# Reading a minibinder's interface with a Ki-67-like protein

A methionine projects from a helix at the heart of this binding site, its flexible, sulfur-containing side chain surrounded by hydrophobic residues of the binder. It belongs to the target, proliferation marker protein Ki-67-like isoform X1 from Daktulosphaira vitifoliae. The binder is a 67-residue minibinder that meets it mainly through two helices.

Target sequence: MSLKRSNSYSDITGNATLQCLASGINYPIGETEFVIGRSLACSLVIEDKSISRRHCFINKSNGQYLISHNGTGNETYVNCVQIPNNQNDYQVLNHGDVISFADGSGSYKYLYRFVLQTNTDEIMKHMVKNMNLVKVNLMLTILNNQRKSL

Starting binder: LNKGEPVFMTKEQIKRVRGLIEISKYDLKALKELAPYADPKKAKEYIRQQKEILKDFIELLARAKEV

A model of the two together, with the target as the first chain:
């Protein structure tokens, strides 16, 4: 089947992927629920006991991709910030966001980048743009905390 | 932030910076692998920026003091 899109805004034709940072492997995100978990029935399987059988979900709604946690077990992170810990709360995934899961040692072991764009220049641009925005926001938060401590 | 001074951070902020360092290391590697397939001038600038981002996170972690 042809994966043609109708127009100029966010693509709905299967243009979204999760790219494993360590391996470079791409996992396409389609129109149905994308499940990440330990179960072999998941869309993305992580064989690690620290990961729930159905750990988190990515769903497409109104041209946006939304991530939610199953409400139990270990945390799910976006850009190393924990997302809401219940299935009824969700967070919009933006191009360049990094989804991660902590292992039992407090290290981030499983890292996947959410990608809407496919050409090389745009991928490189958004990798840098995302991390710079994350850095700036983190530093502003830390600076505000230091001012309150004085 | 003044250079050389400790930066007071929560345990969760320190953990986050460690994660961001990990991501930045992978991103730098990926940018270098993609560079031959991109505009040379843009690729050089993206790599330079990513190096600065990684350096900034490493320096932040080195100065961190848990509150």
């Amino acid at each position: 089947m042809s994966l043609k899109r109708s127009n100029s805004y966010s693509d709905i034709t299967g243009n979204a992927t999760l790219q494993c940072l360590a391996s470079g492997i791409n996992y396409p995100i389609g129109e149905t629920e994308f499940v990440i978990g330990r179960s072999l029935a998941c869309s993305l399987v992580i064989e690690d006991k620290s990961i729930s059988r159905r750990h988190c979900f990515i769903n497409k709604s109104n041209g946006q991709y939304l991530i939610s946690h199953n409400g139990t077990g270990n945390e799910t992170y976006v850009n190393c910030v924990q997302i809401p810990n219940n299935q009824n709360d969700y967070q919009v995934l933006n191009h360049g966001d990094v989804i991660s899961f902590a292992d039992g040692s407090g290290s981030y072991k499983y890292l996947y980048r959410f990608v809407l764009q496919t050409n090389t220049d745009e991928i490189m641009k958004h990798m840098v743009k995302n991390m710079n925005l994350v850095k700036v926001n983190l530093m502003l938060t830390i600076l505000n905390n230091q001012r309150k401590s004085l | 932030l003044n250079k050389g001074e400790p930066v007071f951070m929560t345990k969760e902020q320190i953990k986050r910076v460690r994660g961001l360092i990990e991501i930045s290391k992978y991103d730098l590697k990926a940018l270098k692998e993609l560079a031959p397939y991109a505009d040379p001038k843009k690729a050089k600038e993206y790599i330079r920026q990513q190096k600065e981002i990684l350096k900034d996170f490493i320096e932040l972690l080195a100065r961190a003091k848990e509150v």

All structures and binding effects described here come from computation, and none is a laboratory measurement. Each round makes one or more substitutions in the template, meaning the best design so far.

## The binder's N-terminal loop and first helix

Round 1. What does P6L do in the binder's opening loop?

Prediction: The substitution is expected to be neutral, and the template stays as it is. Binder Pro6 only grazes target Gln146, whereas leucine makes a backbone hydrogen bond to it. A bond in a peripheral loop may simply be worth little.

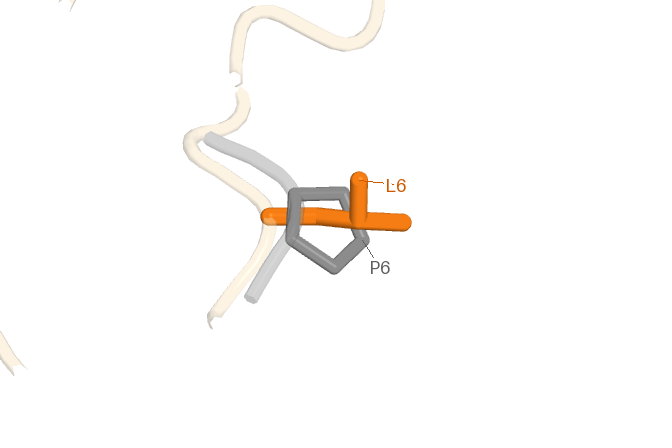
P6L is shown with the old side chain gray and the new one orange; target residues, blue in the close-ups, are too distant to appear here. Each close-up shows one of several predicted models, with close polar atoms joined by dashes; only those that persist from model to model count as bonds in the text.

Round 2. How does K15R, in the first helix, fare?

Prediction: Computed binding is stronger, and K15R enters the template. Binder Lys15 hydrogen-bonds to target Tyr77 and rests against Gly106 and Tyr108. Arginine keeps these contacts, lies against Tyr77 as well, and adds a hydrogen bond to the Gly106 backbone. Its flat guanidinium group plausibly suits this mix of aromatic rings and exposed backbone better than lysine's amine.

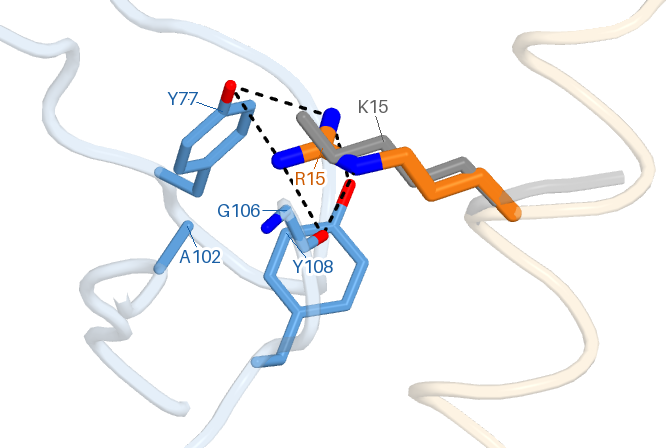
K15R is shown with target Tyr77, Ala102, Gly106 and Tyr108.

## Along the target's helix

Round 3. What follows from V17L in the first helix together with Y37D in the loop between the helices?

Prediction: The pair is expected to help, and both are carried forward. Binder Leu17 settles against target Leu138, which the shorter valine hardly reaches. Binder residue 37 trades contact with target Ser6 for contact with Thr120.

Elsewhere, binder Gln13 gains hydrogen bonds to target Thr141, and binder Arg16 gives up its bond to the target's Asn79 backbone while reaching Leu138. A closer fit along the target's helix is a reasonable explanation, though neither substitution can take the credit alone.

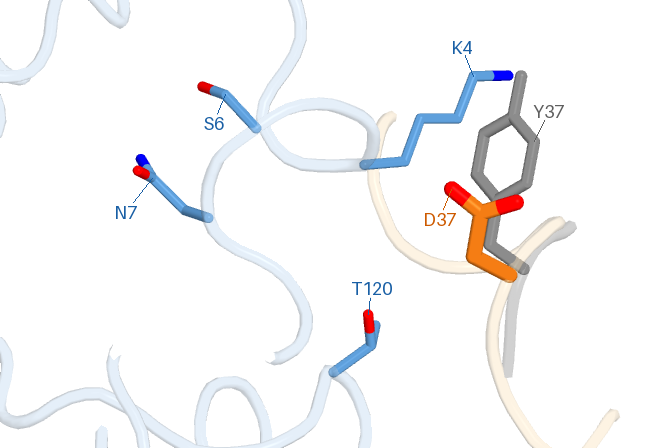
Y37D is shown with target Lys4, Ser6, Asn7 and Thr120.

Round 4. What happens with an aromatic residue in each helix, L31W and D56Y?

Prediction: This design scores far below the template and is set aside. Binder Trp31 keeps leucine's contacts with target Met124 and Met127 and extends to Val128. Binder Tyr56 lies against target Lys135 but cannot replace aspartate's salt bridge to it. Binder Asp39 also comes close to target Asp121, a like charge. Crowding by the tryptophan, poorer charge pairing or both could be responsible.

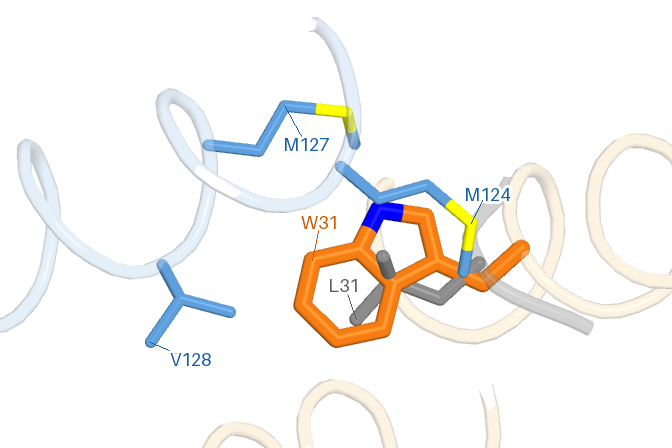
L31W is shown with target Met124, Met127 and Val128.

Round 5. How does V7R, in the binder's strand, affect the design?

Prediction: Modelled binding is weaker, so valine stays. Binder Val7 brushes target Ile142 and Gln146, while arginine only brushes Asn145. Although binder Gln13 gains contact with target Ile142, binder Leu1 loses its hold on target Met139 and Leu143. The cost may therefore be indirect, through displacement of the binder's N-terminus.

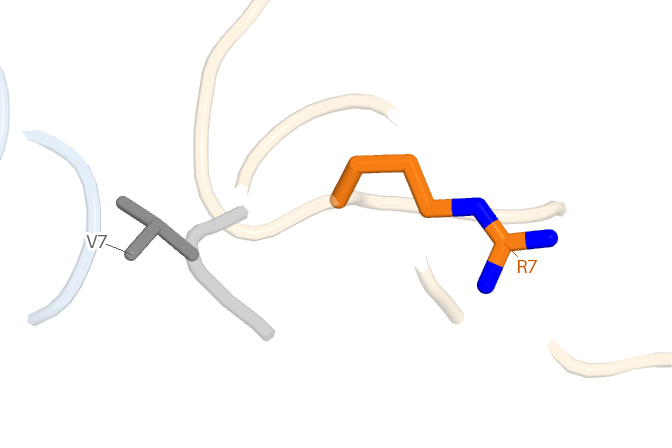
V7R is shown with the old binder laid onto the new pose and no target residue near enough to draw.

## The patch around target Leu21, Leu111 and Arg113

Round 6. What is the combined effect of L1M at the N-terminus, E22R and Y26I in the first helix, and D56E in the second?

Prediction: The set is predicted to be strongly deleterious, and none of it is kept. Binder Tyr26 covers target Leu21, Ala22 and Leu111, but isoleucine retains only Leu21. Binder Met1 loses leucine's contacts with target Met139 and Leu143. Binder Arg22 merely skims the target, and Glu56 preserves the salt bridge to target Lys135. Lost hydrophobic coverage seems the likeliest cause.

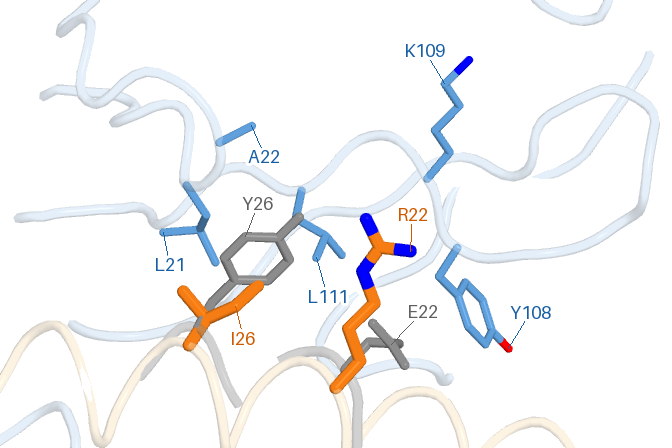
Y26I and E22R are shown with target Leu21, Ala22, Tyr108, Lys109 and Leu111.

Round 7. What if Y26I is paired with E12K, also in the first helix?

Prediction: Computed binding is much weaker, and the template is unchanged. Binder Glu12 has only glancing contact with target Tyr77 and Cys80, and lysine finds no lasting partner. Binder Ile26 again gives up target Ala22 and Leu111. The shared substitution suggests that a short, branched side chain cannot cover this patch as a ring does, although the charge reversal at position 12 may contribute.

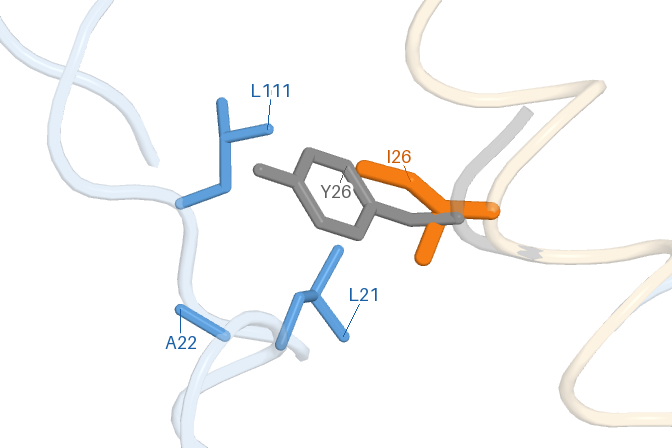
Y26I is shown with target Leu21, Ala22 and Leu111.

Round 8. How do two conservative substitutions in the first helix, D27E and L34V, turn out?

Prediction: They are expected to hurt considerably, and both are dropped. Binder Glu27 keeps aspartate's salt bridge to target Arg113 and its contact with Met127. It also reaches target Met131, which binder Leu20 no longer touches. Binder Val34, like leucine, meets target Thr120 and Met124. Perhaps the longer acid disturbs the packing around Met131, or the smaller valine fits less snugly. Keeping a residue's chemical class does not guarantee keeping its fit.

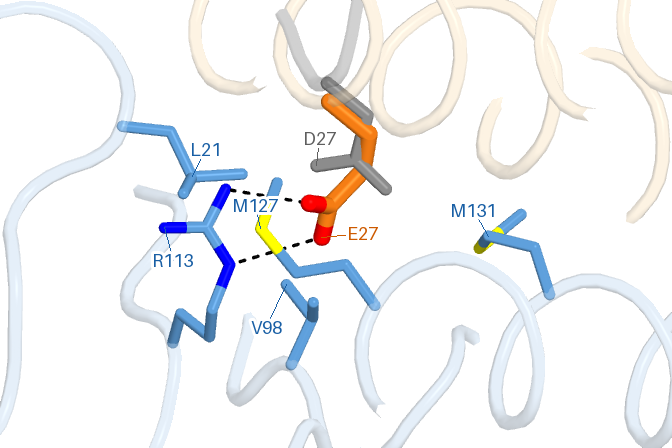
D27E is shown with target Leu21, Val98, Arg113, Met127 and Met131.

## The target's methionines and its Cys80 loop

Round 9. What comes of M9Q in the strand with Q50Y in the second helix?

Prediction: The pair scores well below the template and is not retained. Binder residue 9 contacts target Ile142 either way, though glutamine is a more polar partner for that hydrophobic side chain. Binder Tyr50 presses against target Met127, Val128 and Met131, which glutamine only skirts. The added contact does not explain the loss, unless the ring is too bulky for this space.

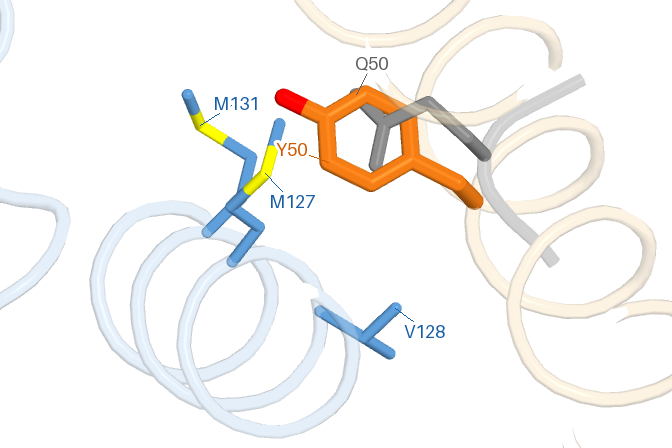
Q50Y is shown with target Met127, Val128 and Met131.

Round 10. What happens when R16Q, E22K and D27N in the first helix join Y46R in the second?

Prediction: The combination is predicted to be beneficial, and all four enter the template. Binder Gln16 keeps target Cys80 but gives up arginine's contacts with Val81 and Leu138. Where binder Glu22 hardly meets target Leu111, lysine lies against it and hydrogen-bonds to the Tyr108 backbone.

Binder Asn27 replaces the salt bridge to target Arg113 with a hydrogen bond and adds another to the Met127 backbone, something an amide can do because it donates as well as accepts. Binder Arg46 covers target Met124, Lys125 and Val128, as tyrosine does. The new backbone bonds may underlie the gain, but the individual contributions cannot be separated.

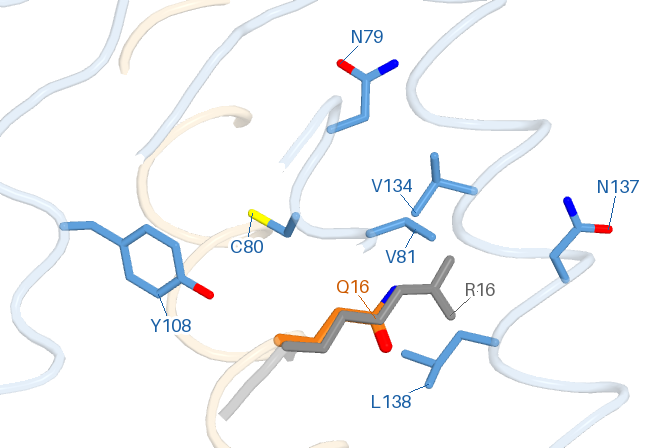
R16Q is shown with target residues including Cys80, Val81, Tyr108 and Leu138.

Round 11. What does Q50W do on its own?

Prediction: Modelled binding is far weaker, so Gln50 remains. Tryptophan turns glutamine's light touch on target Met127, Val128 and Met131 into close contact. Meanwhile, binder Ile23 loses target Met131, and binder Asn27 loses its bond to the target's Met127 backbone. Together with round 9, this suggests that a large ring here disrupts the fit of its neighbours.

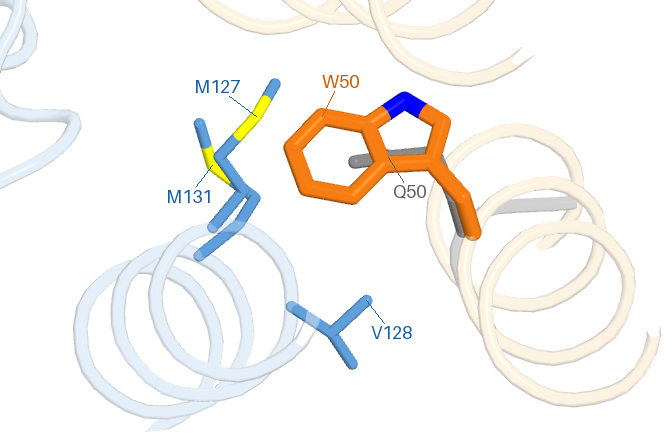
Q50W is shown with target Met127, Val128 and Met131.

Round 12. How does the design respond to G19I in the first helix and D39R in the connecting loop?

Prediction: The pair is expected to hurt badly and is left behind. Binder Ile19 sits against target Cys80 and Tyr108, which glycine scarcely contacts. Binder Arg39 keeps a backbone hydrogen bond to target Asp121 and adds a salt bridge. Both look attractive locally, yet binder Asn27 loses its bond to the target's Met127 backbone. One possibility is that glycine allows a close approach of the helix that isoleucine blocks.

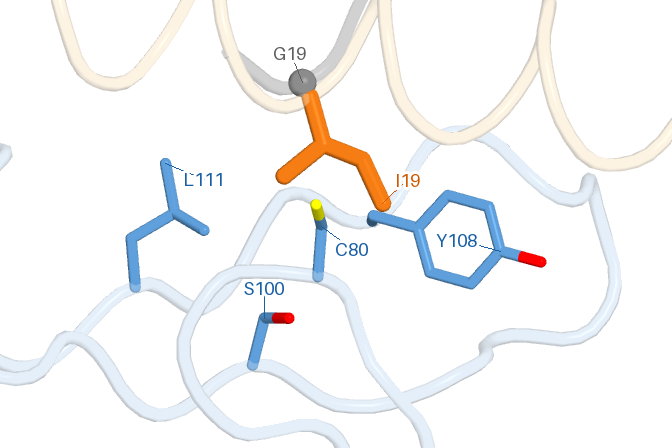
G19I is shown with target Cys80, Ser100, Tyr108 and Leu111.

Round 13. What is the effect of A38S in the connecting loop?

Prediction: The design scores about level with the template, which keeps alanine. Both side chains lie at the fringe of target Thr120 and Met124, and serine loses a faint contact with Asp121. Its hydroxyl finds no hydrogen-bond partner on the target, which may be why so little changes.

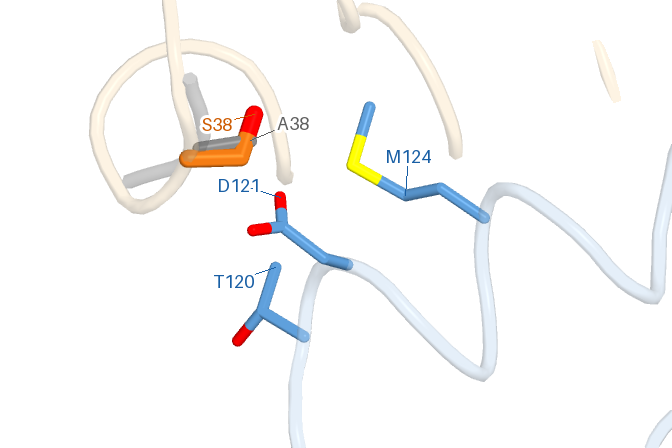
A38S is shown with target Thr120, Asp121 and Met124.

Round 14. What results from E12K, L20F and Y26I in the first helix plus F57A in the second?

Prediction: Computed binding is much weaker, and all four are discarded. Binder Phe20 keeps leucine's contacts with target Cys80, Met131 and Val134 and spreads to Lys135 and Leu138. Binder Ala57 loses phenylalanine's contact with target Lys135, binder Ile26 only grazes the patch that tyrosine covers, and binder Lys12 has no steady partner. Removing two aromatic rings may cost more than the new one supplies, or Phe20 may itself crowd the centre.

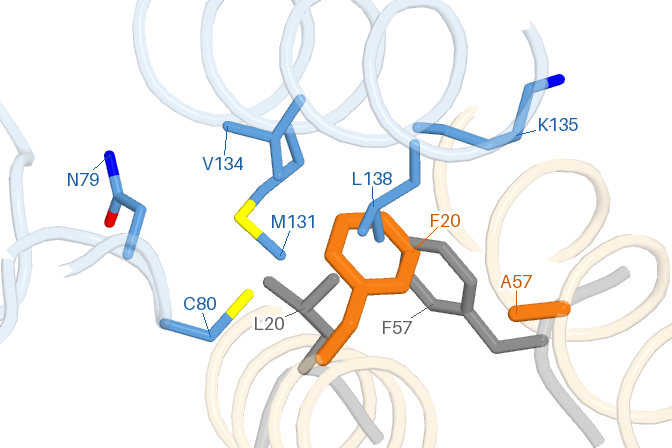
L20F and F57A are shown with target Asn79, Cys80, Met131, Val134, Lys135 and Leu138.

## The rim around target Tyr77, Cys80 and Tyr108

Round 15. How does R15Q, in the first helix, compare with the template?

Prediction: Expected binding is essentially unchanged, and arginine stays. In the current template, binder Arg15 rests against target Tyr108 and hydrogen-bonds to it, whereas glutamine contacts Gly106. Despite the gain in round 2, neither that bond nor a positive charge appears essential in this background.

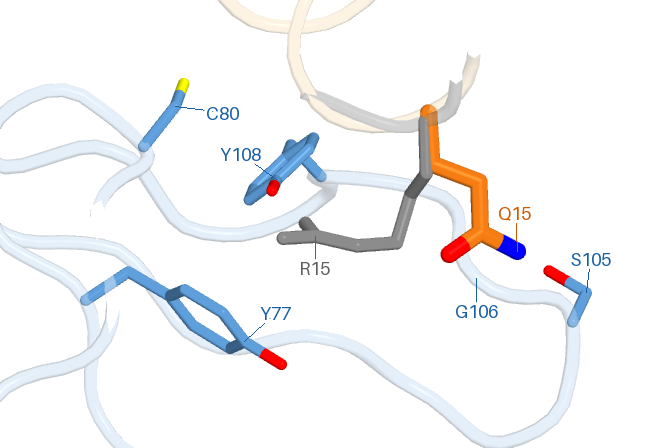
R15Q is shown with target Tyr77, Cys80, Ser105, Gly106 and Tyr108.

Round 16. What about R15W, K22Q and Y26F in the first helix, with A43F in the second?

Prediction: The set is predicted to be deleterious, so the template stands. Binder Trp15 exchanges target Tyr108 for Gly106. Binder Gln22 keeps the bond to the target's Tyr108 backbone but loses Leu111. Binder Phe26 retains tyrosine's partners, and Phe43 leans on target Met124, which alanine hardly reaches. Thinner contact with target Tyr108 and Leu111 could matter, as could the added bulk, but the effect of removing the tyrosine hydroxyl remains unresolved.

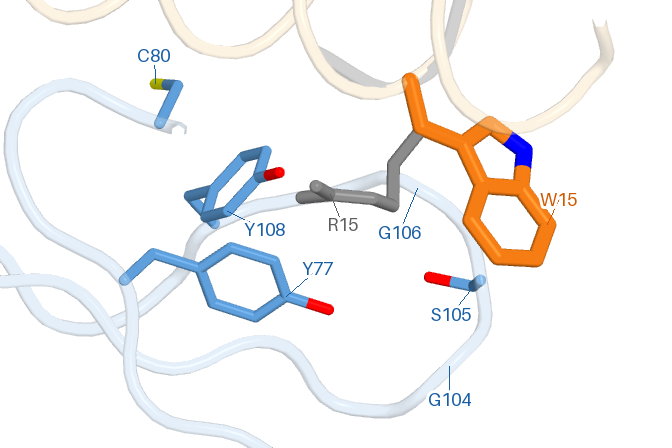
R15W is shown with target residues including Tyr77, Cys80, Gly106 and Tyr108.

Round 17. What does R15Y do alone?

Prediction: It is predicted to be neutral and is not adopted. Binder Tyr15 lies against target Tyr77 and Gly106 as well as arginine's partner Tyr108, to which it makes a backbone hydrogen bond. Quite different side chains score alike here, suggesting a forgiving position.

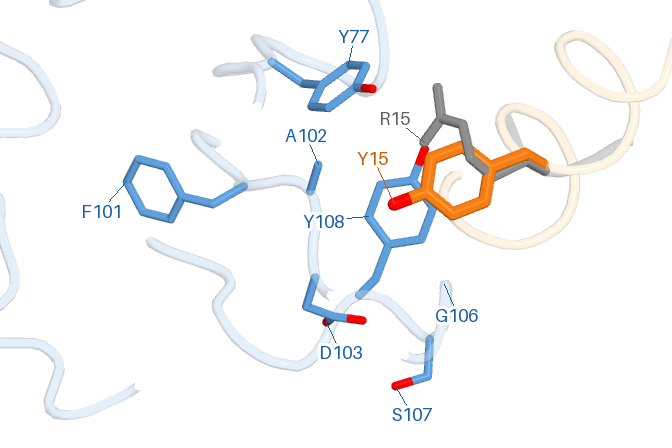
R15Y is shown with target residues including Tyr77, Gly106, Ser107 and Tyr108.

Round 18. How do Q16K, S24G and Y26W in the first helix fare with R46N in the second?

Prediction: This design scores far below the template, and nothing is carried forward. Binder Lys16 still meets target Cys80, and Gly24, like serine, only skims target Met131. Binder Trp26 loses target Leu111, binder Asn46 loses target Lys125, and the bond from binder Asn27 to the target's Met127 backbone disappears. These losses may add up, and glycine may also make the helix less stable.

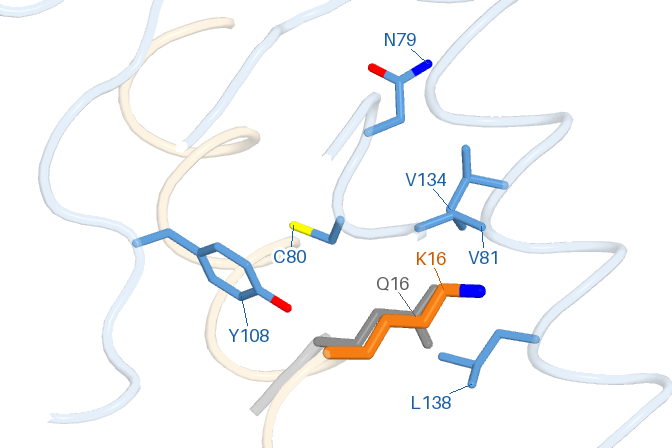
Q16K is shown with target Asn79, Cys80, Val81, Tyr108, Val134 and Leu138.

Round 19. What follows from L1Y at the N-terminus and Q16M in the first helix?

Prediction: Modelled binding is about the same, and the template is retained. Binder Tyr1 loses leucine's contacts with target Met139 and Leu143. Binder Met16 keeps target Cys80 and gains Leu138, just as binder Leu17 loses it. Gains and losses may cancel, or these contacts may carry little weight.

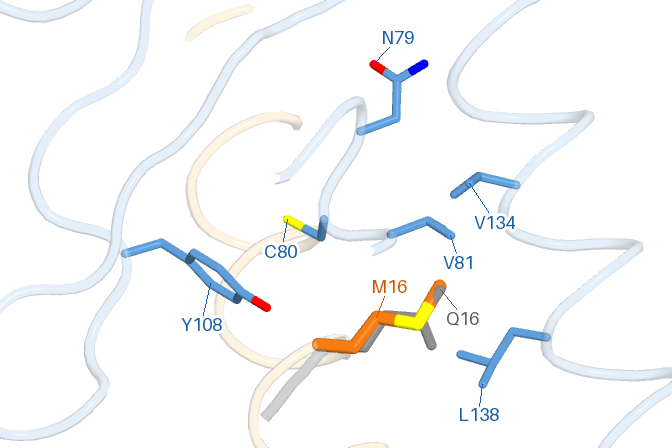
Q16M is shown with target Asn79, Cys80, Val81, Tyr108, Val134 and Leu138.

## The whole interface

The best design is the template from round 10, carrying K15R, R16Q, V17L, E22K, D27N, Y37D and Y46R. Its predicted binding is far stronger than that of the starting design, and its interface is modelled with confidence.

Final binder: LNKGEPVFMTKEQIRQLRGLIKISKYNLKALKELAPDADPKKAKERIRQQKEILKDFIELLARAKEV

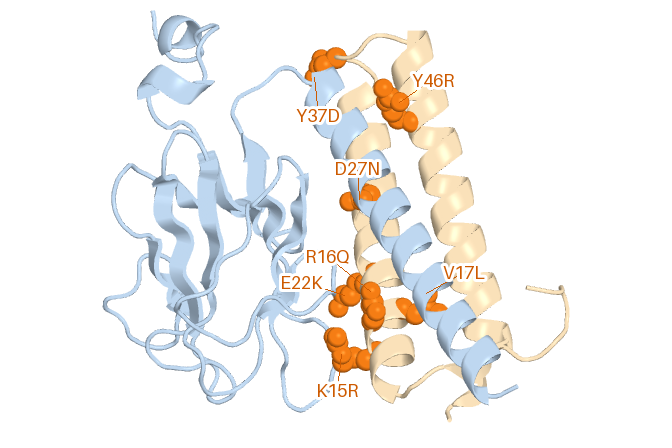
The final complex is shown with the target pale blue, the binder pale orange and the side chains that differ from the start as orange spheres.

The predictions favor a hydrophobic face fitted to the target's methionine-rich helix. Binder Leu20, Ile23 and Ile53 surround target Met131, binder Leu31 and Leu34 cover target Met124, and binder Leu17 reaches target Leu138. Tyrosine is favored at binder position 26, across target Leu21, Ala22 and Leu111. Every design replacing it scores lower, though always with other substitutions present.

Around this core, the favored design places polar groups where they find partners: binder Lys22 at the target's Tyr108 backbone, binder Asn27 at target Arg113 and the Met127 backbone, and binder Asp56 at target Lys135. Binder position 15 prefers arginine to lysine but also accepts glutamine or tyrosine.

The clearest thing to avoid is a large aromatic residue at binder position 50. Combined substitutions also caution against added bulk at binder positions 19 and 31, a longer acid at 27, and smaller side chains at 34 and 57. Overall, the predictions favor side chains that fit the available space and leave their neighbours' contacts intact.